# Fitting a helical minibinder to a bacterial peroxiredoxin

The binder covers a largely helical surface of a bacterial thioredoxin-dependent peroxiredoxin, where aromatic and aliphatic side chains lie among charged and polar ones. It is a 72-residue minibinder that meets this surface mainly through its first two helices. All structures and changes in binding described here are computational predictions, not observations.

Target sequence: MSLTEDLASFSAQSSERIPPEVKAVMQQAAGELATSGIVNHSLRIGDKIPDVILPNVIGETVSIQNLLKYGSVVISFYRGGWCPYCNLELRALQQALPEIQAQGAILVAISPQTPDNSLSTVEKTKLSFEVLSDVGNYVAREFGLVFTVPENLRPIYANFGIDLPASNGDQTFELPIPATYIINTDGTITYAFVDTDYTQRLDPEKIITVLKDLK

Starting binder: QRGARAGYYAVYYLFALLELAEAHAEENDDDLVDFIDFQLDYFRENVDPDNEEALRLAAEVEREYAAFLARR

Predicted structure:
Amino acid sequence: MSLTEDLASFSAQSSERIPPEVKAVMQQAAGELATSGIVNHSLRIGDKIPDVILPNVIGETVSIQNLLKYGSVVISFYRGGWCPYCNLELRALQQALPEIQAQGAILVAISPQTPDNSLSTVEKTKLSFEVLSDVGNYVAREFGLVFTVPENLRPIYANFGIDLPASNGDQTFELPIPATYIINTDGTITYAFVDTDYTQRLDPEKIITVLKDLK
Amino acid sequence: QRGARAGYYAVYYLFALLELAEAHAEENDDDLVDFIDFQLDYFRENVDPDNEEALRLAAEVEREYAAFLARR
């Protein structure tokens, strides 16, 4: 089963379990984000990435520019370990990691979670690639990915057990749009997946195809 | 004060993982089973013990998962 198939199955099953009045608020928020024009300002194919220097789960600083000296970099921006779509994606990325590495690429995941909560995500999903913390969404904002969770969605998050201030270490209620970027060794974006629909993720099979075409 | 964020959304994730296990049942995906075991342990360690609805739903997940394991 592909990640795309698993996400579709999960979305259908979750829809059956979420109360209709809650689902309506979530759908309205998703629709407002989709029509906001935010994607028009995100980085895209042909753009150079900004400097990315972020801590990993053990507090060590990781530079994407330094990683690019050793190969192409795949960056997955995700929302947090509280997000089941993100967890399905991270598991699928971990399963694809040997093939990604066989193409000479380095996989990195980035979220606004504090380093402690990024560590919890790594432990929860048994990840062995770099997971970085972008506290304050500084990097995600330079990529043009940041939005603010609407006020009427926040009590729904709380009822689902999602506490964004605790997850991210700030009171902004800001999240990145989920996105996957494939960066060539010269820092140029060669592939970009940016989708305001948080239930969608780039399939790792596509990542591998793109990386093979770079050779 | 600080703690796990294991409420309804975490339980819906557990249900979704169980349904993925059903979809992959013919593949005998031991890694997925190990992953579900880890997620159940993580939920148990982190759930708000006062969230009675989350605990009730989690008990349903555990019953369905036990039935799935019995059929493997």

Each design makes one substitution in the current lead, which is initially the starting binder.

## 1. E19S

What happens when E19S shortens a glutamate in binder helix 1?

Result: The design performs about as well as the current lead in silico and is not kept. Glu19 rests against target Gln13, which serine hardly reaches, so that contact appears to contribute little.

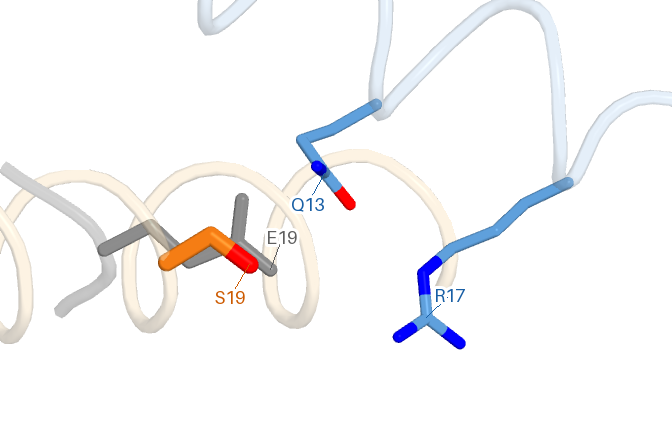
E19S beside target Gln13 and Arg17, with the old side chain gray, the new one orange and target residues blue. Only one of the repeated predictions is pictured each time, with dashes for its possible hydrogen bonds; the text goes by what most predictions agree on, which may be fewer bonds.

## 2. Y9M

How does Y9M, exchanging a helix 1 ring for a flexible chain, fare?

Result: Computed performance is essentially unchanged, and Tyr9 stays. Methionine trades target Trp82 for Pro84 while keeping the packing against Phe160 and Ile162 and the backbone hydrogen bond with Phe160. In this pose, another large hydrophobic side chain seems to serve equally well.

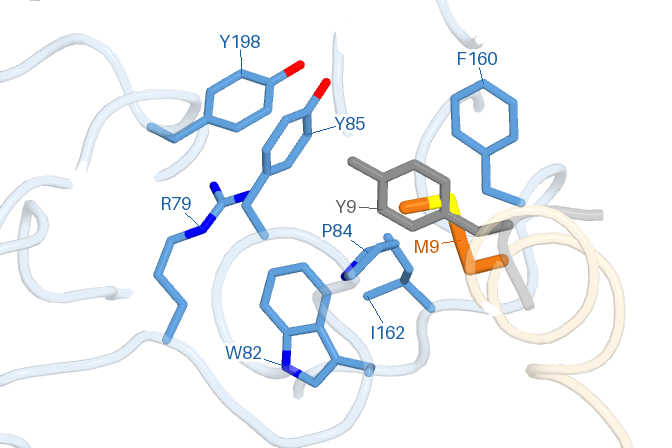
Y9M among target residues including Trp82, Pro84, Phe160 and Ile162.

## 3. E27M

What follows when E27M removes a negative charge late in helix 1?

Result: The design ties with the current lead in silico and is set aside. Both side chains only graze target Met1. Elsewhere, binder Tyr12 and Ala16 gain packing while Phe35 and Phe38 lose some, with no evident net effect.

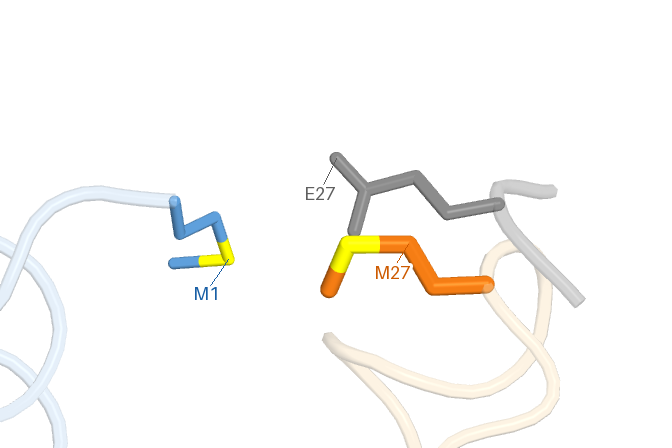
E27M near target Met1.

## 4. E27D

What if E27D keeps that charge on a shorter side chain?

Result: The prediction is again level, so Glu27 remains. Aspartate makes the same marginal contact with target Met1. Added contacts along binder helix 1 come with losses at target Thr125 and Lys126, and the two may offset each other.

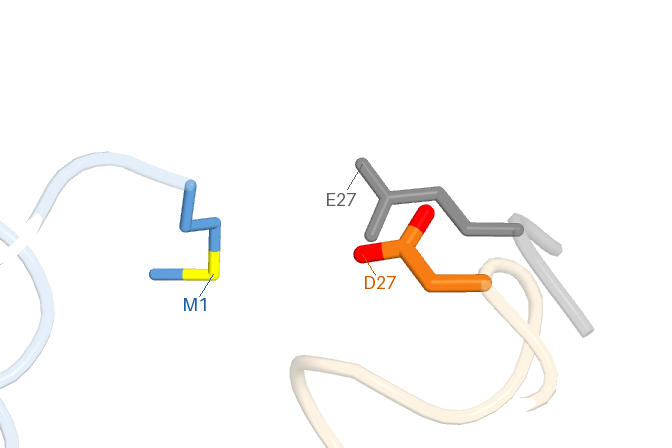
E27D near target Met1.

## 5. Y13F

How does the binder respond when Y13F removes a hydroxyl from helix 1?

Result: It roughly matches the current lead in silico, and Tyr13 is retained. Tyrosine lies against target Pro84, Asn87 and Lys124, whereas phenylalanine meets Phe10, Ser14, Pro84 and Phe160. The ring apparently finds comparable packing in either setting.

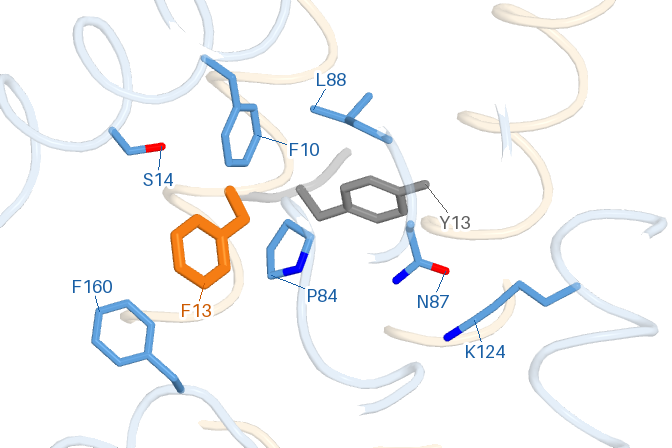
Y13F with target residues including Phe10, Pro84, Asn87 and Phe160.

## 6. Y42R

What does Y42R do by placing a long, positive side chain in helix 2?

Result: This design outperforms the current lead in silico and replaces it. Tyr42 hydrogen-bonds to target Ser120, while Arg42 merely brushes Gly161. The pose shifts, bringing binder Tyr12 against target Pro19 and binder Ala16 against target Gln13 and Ser14, as helix 2 gives up packing on target Thr125 and Lys126. The benefit may come from this repositioning more than from arginine's own contact.

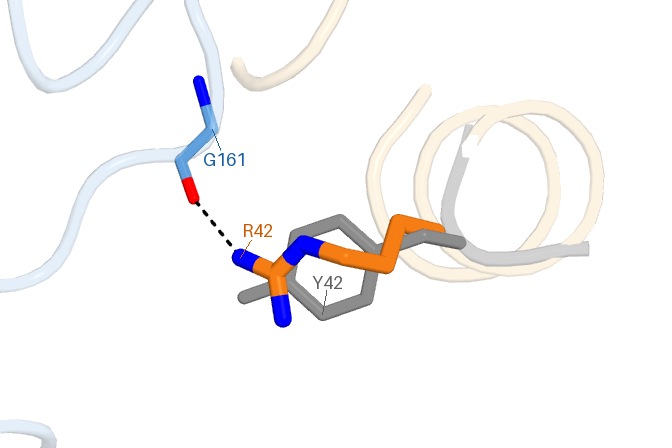
Y42R near target Gly161, with the old binder overlaid on the new pose.

## 7. L20V

With Arg42 in place, what is the effect of L20V in helix 1?

Result: The model finds little difference, and Leu20 stays. Leucine contacts target Asp6 and Leu88, and the smaller valine contacts Asp6 and Phe10. One hydrophobic partner seems to compensate for the other.

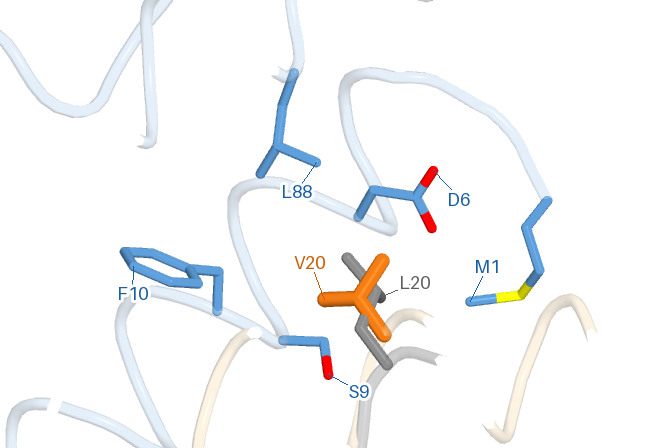
L20V with target residues including Asp6, Phe10 and Leu88.

## 8. Y8L

How does Y8L, an aromatic-to-aliphatic substitution at the start of helix 1, compare?

Result: It outperforms the current lead in silico, so Leu8 is carried forward with Arg42. In the shifted pose, Tyr8 scarcely meets target Asn159. After the substitution, binder Leu8 and Tyr9 both make backbone hydrogen bonds to that residue, although some packing on target Pro19 and Met1 is lost. Leucine's side chain cannot hydrogen-bond, so it probably helps by letting the backbone settle.

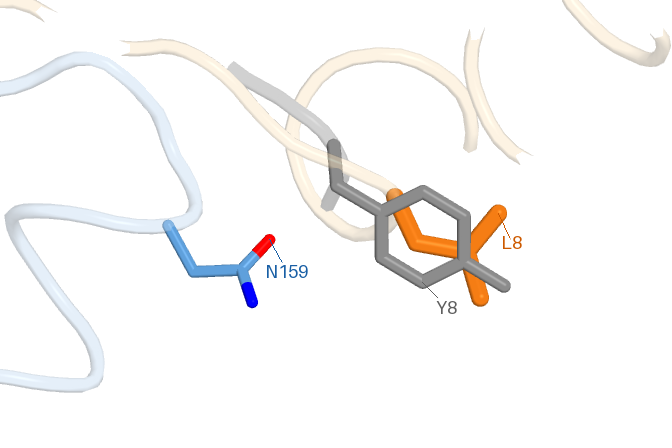
Y8L beside target Asn159.

## 9. Y9E

What happens when Y9E puts an acid at the next binder position?

Result: The design underperforms in silico and is dropped. Tyr9 now nestles among target Pro19, Val22, Ile156, Asn159 and Phe160. Glutamate retains only Asn159 and Phe160, and the backbone hydrogen bonds from binder positions 8 and 9 disappear. A carboxylate is probably a poor match for this mostly nonpolar patch.

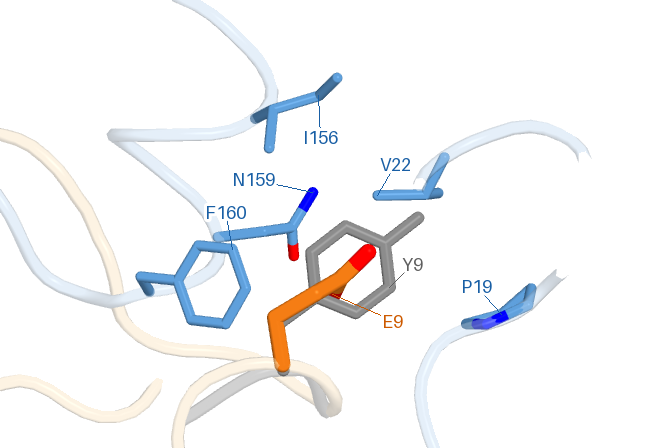
Y9E with target Pro19, Val22, Ile156, Asn159 and Phe160.

## 10. G3P

Does G3P, which stiffens the loop before helix 1, change the ranking?

Result: Predicted performance holds steady, and Gly3 is kept. Glycine has only a glancing contact with target Asp163, and proline has no consistent partner, which suggests a peripheral position.

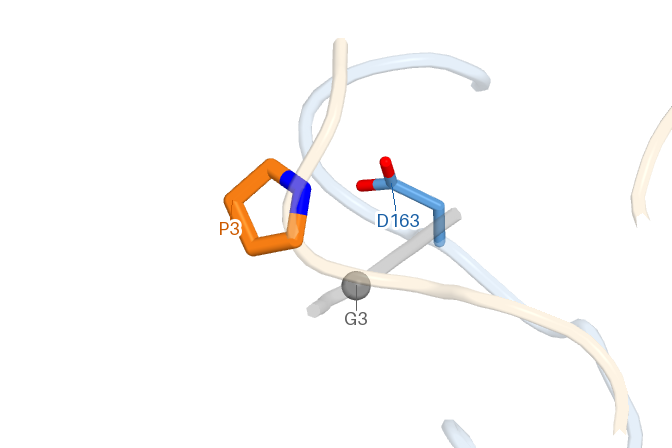
G3P near target Asp163.

## 11. Y9D

How does the shorter acid of Y9D fare in helix 1?

Result: It underperforms the current lead by a wide margin in silico and is discarded. Tyr9's packing is lost, and the binder adopts a different pose in which Asp9 makes a backbone hydrogen bond with target Phe160. Taken with Y9E and the earlier tolerance of methionine, this points to a need for hydrophobic bulk.

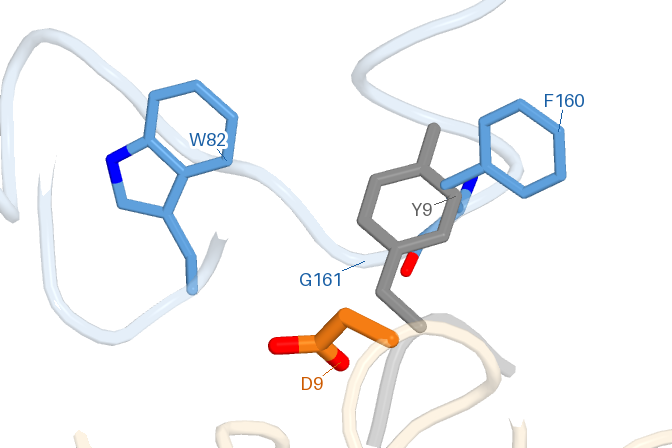
Y9D with target Trp82, Phe160 and Gly161, the old binder overlaid on the new pose.

## 12. F35E

What comes of F35E, which replaces a helix 2 ring with a negative charge?

Result: In silico, the design underperforms heavily, so Phe35 stays. Glutamate forms a salt bridge with target Arg91 but surrenders the packing on Asn87 and Leu88. The pose shifts, and binder Gly7 and Leu8 lose their hydrogen bonds to target Asn159. The ion pair and some new helix 1 packing apparently cannot repay these losses.

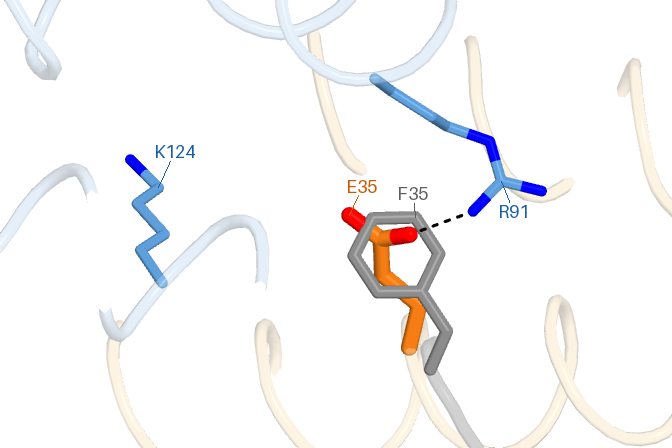
F35E with target Arg91 and Lys124, the old binder overlaid on the new pose.

## 13. E27R

What does the charge reversal E27R do late in helix 1?

Result: The design underperforms in silico and is not adopted. In the current lead, Glu27 hydrogen-bonds to the backbone of target Met1. Arginine only skims that residue, the pose moves, and binder His24 loses its packing on target Asp6. Since methionine and aspartate are tolerated in the starting binder, the positive charge may be responsible, though the background also differs.

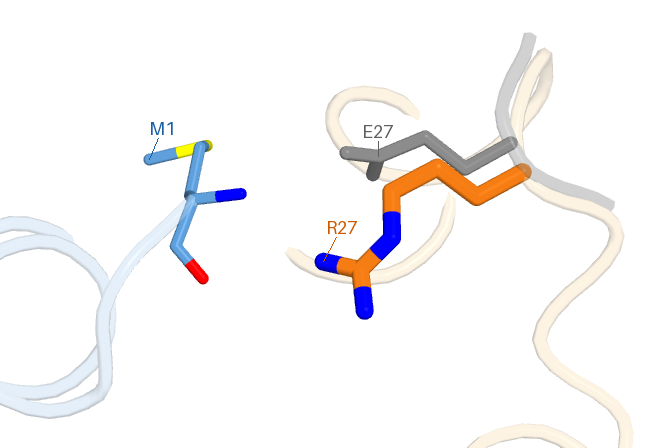
E27R near target Met1.

## 14. L17R

How does L17R, swapping a helix 1 leucine for a charged residue, turn out?

Result: It severely underperforms in silico, and Leu17 is retained. Leucine sits against target Phe10, whereas the arginine design cannot be placed reliably on the target. Burying a charge beside that ring is plausibly costly, but there are no dependable new contacts to confirm this.

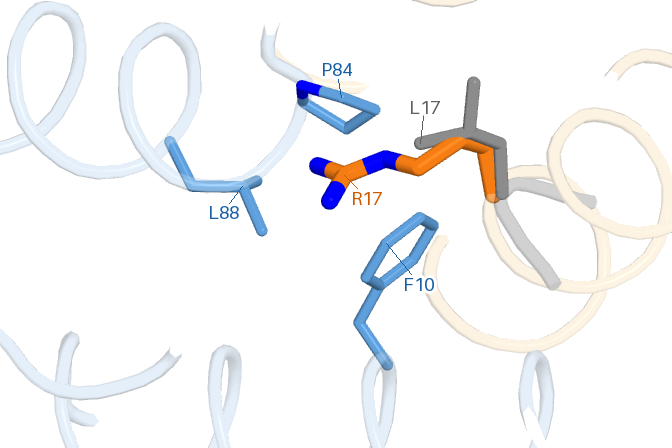
L17R overlaid on the earlier pose, with target Phe10, Pro84 and Leu88.

## 15. Y13F

What does Y13F do now that the binder carries Y8L/Y42R?

Result: This time it underperforms greatly in silico and is rejected. Tyr13 now contacts target Phe10, Ser14, Pro84 and Phe160, and phenylalanine exchanges Ser14 and Phe160 for Asn87 and Leu88. The binder shifts, losing the hydrogen bonds from its Gly7 and Leu8 to target Asn159. Tyrosine may help hold this particular pose, although no hydroxyl bond appears to explain why. As the contrast with design 5 shows, a substitution's effect depends on its background.

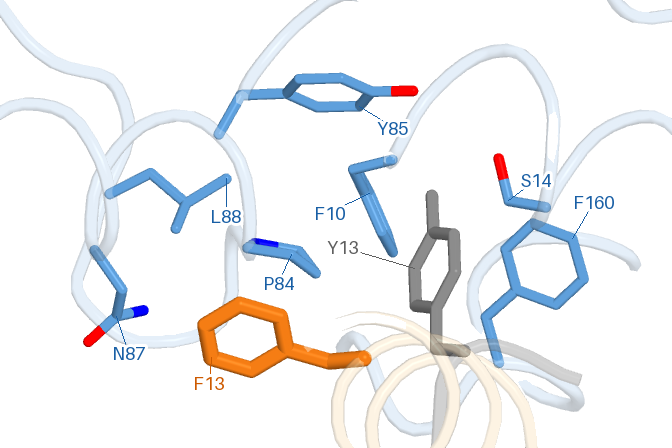
Y13F with target residues including Phe10, Ser14, Asn87, Leu88 and Phe160.

## 16. L20N

What happens when L20N introduces an amide of similar size in helix 1?

Result: The design falls far below the current lead in silico, so Leu20 remains. Asparagine hydrogen-bonds to target Ser9 but gives up Asp6 and Leu88. Binder Asp29 also loses its salt bridge to target Arg91, while binder Glu19 gains one to target Arg17. Because valine is tolerated, nonpolar character seems to matter more here than exact size.

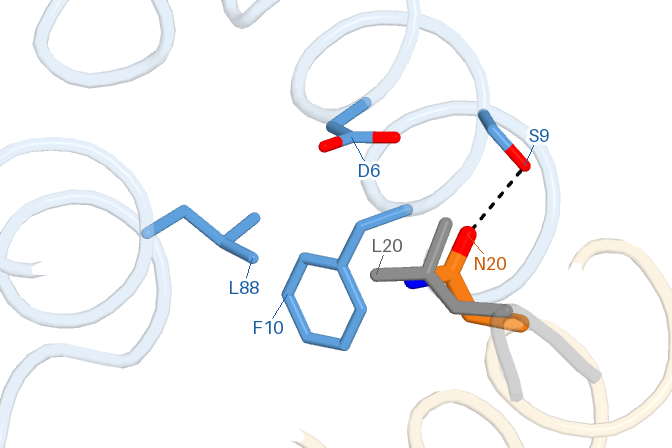
L20N with target Asp6, Ser9, Phe10 and Leu88.

## 17. D34G

How does removing a helix 2 side chain with D34G affect the design?

Result: It comes out about even in silico, and Asp34 stays. The salt bridge to target Lys126 vanishes, and glycine hardly reaches Lys124. New contacts may compensate: binder Phe38 and Gln39 meet target Gly81, and binder Asp41 pairs with target Lys124.

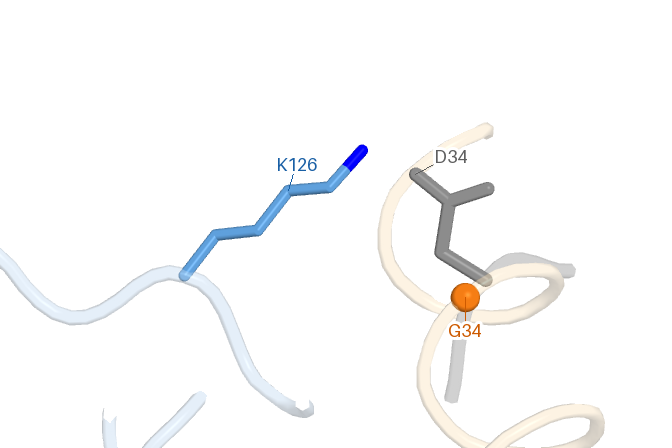
D34G near target Lys126.

## 18. F35I

What does the branched aliphatic side chain of F35I do in helix 2?

Result: The design outperforms the current lead by a large margin in silico and is kept. Isoleucine preserves the packing on target Asn87 and Leu88 and adds Arg91. Binder Asp34 gains packing against target Lys126, and binder Phe38 against target Gly81 and Thr121. A more compact hydrophobic residue may let helix 2 seat more closely.

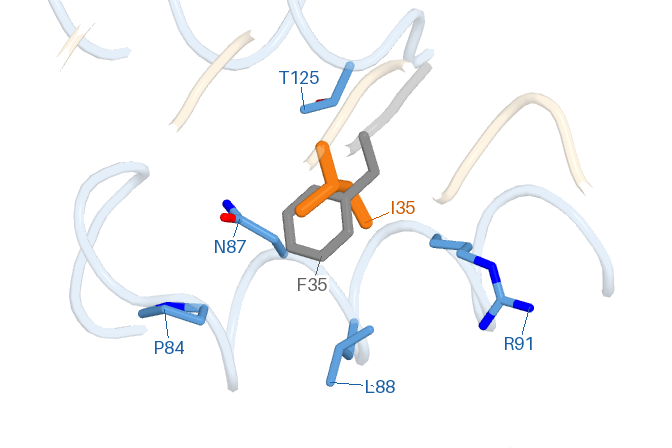
F35I with target Pro84, Asn87, Leu88, Arg91 and Thr125.

## What this target wants from a binder

The best design overall is Y8L/F35I/Y42R, which far outperforms the starting binder in silico.

Final binder: QRGARAGLYAVYYLFALLELAEAHAEENDDDLVDIIDFQLDRFRENVDPDNEEALRLAAEVEREYAAFLARR

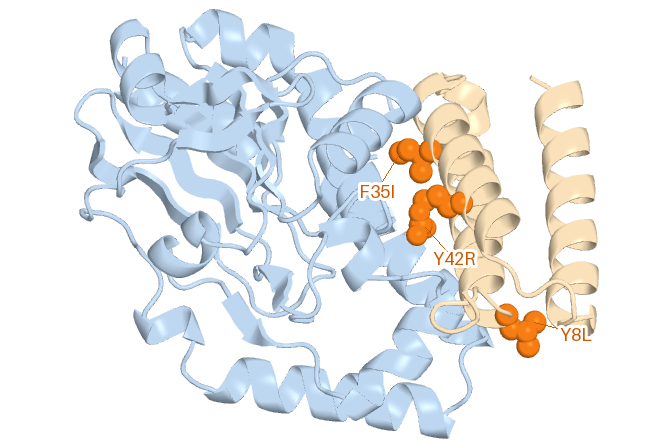
The final complex, with the target pale blue, the binder pale orange and the Y8L/F35I/Y42R side chains as orange spheres.

Along binder helix 1, the predictions favor a hydrophobic face. Position 9 suits a large, uncharged side chain against target Val22, Ile156 and Phe160. Position 13 prefers tyrosine, among target Phe10, Pro84 and Phe160. Positions 17 and 20 suit aliphatic residues facing target Phe10 and Leu88. Leucine at position 8 accompanies backbone hydrogen bonds from binder residues 7 to 10 to target Asn159.

On helix 2, they favor compact, nonpolar isoleucine at position 35 and arginine at 42, which in the final model lies on target Trp82 and hydrogen-bonds to the Gly161 backbone. Binder Asp29, Asp34 and Asp41 pair with target Arg91, Lys126 and Lys124, respectively, although Asp34 appears dispensable where tested, as do Gly3 and Glu19.

The predictions disfavor acids at binder positions 9 and 35, arginine at 17 and 27, asparagine at 20 and, with Y8L/Y42R present, phenylalanine at 13. In these designs, a new salt bridge or hydrogen bond does not appear to make up for lost hydrophobic packing.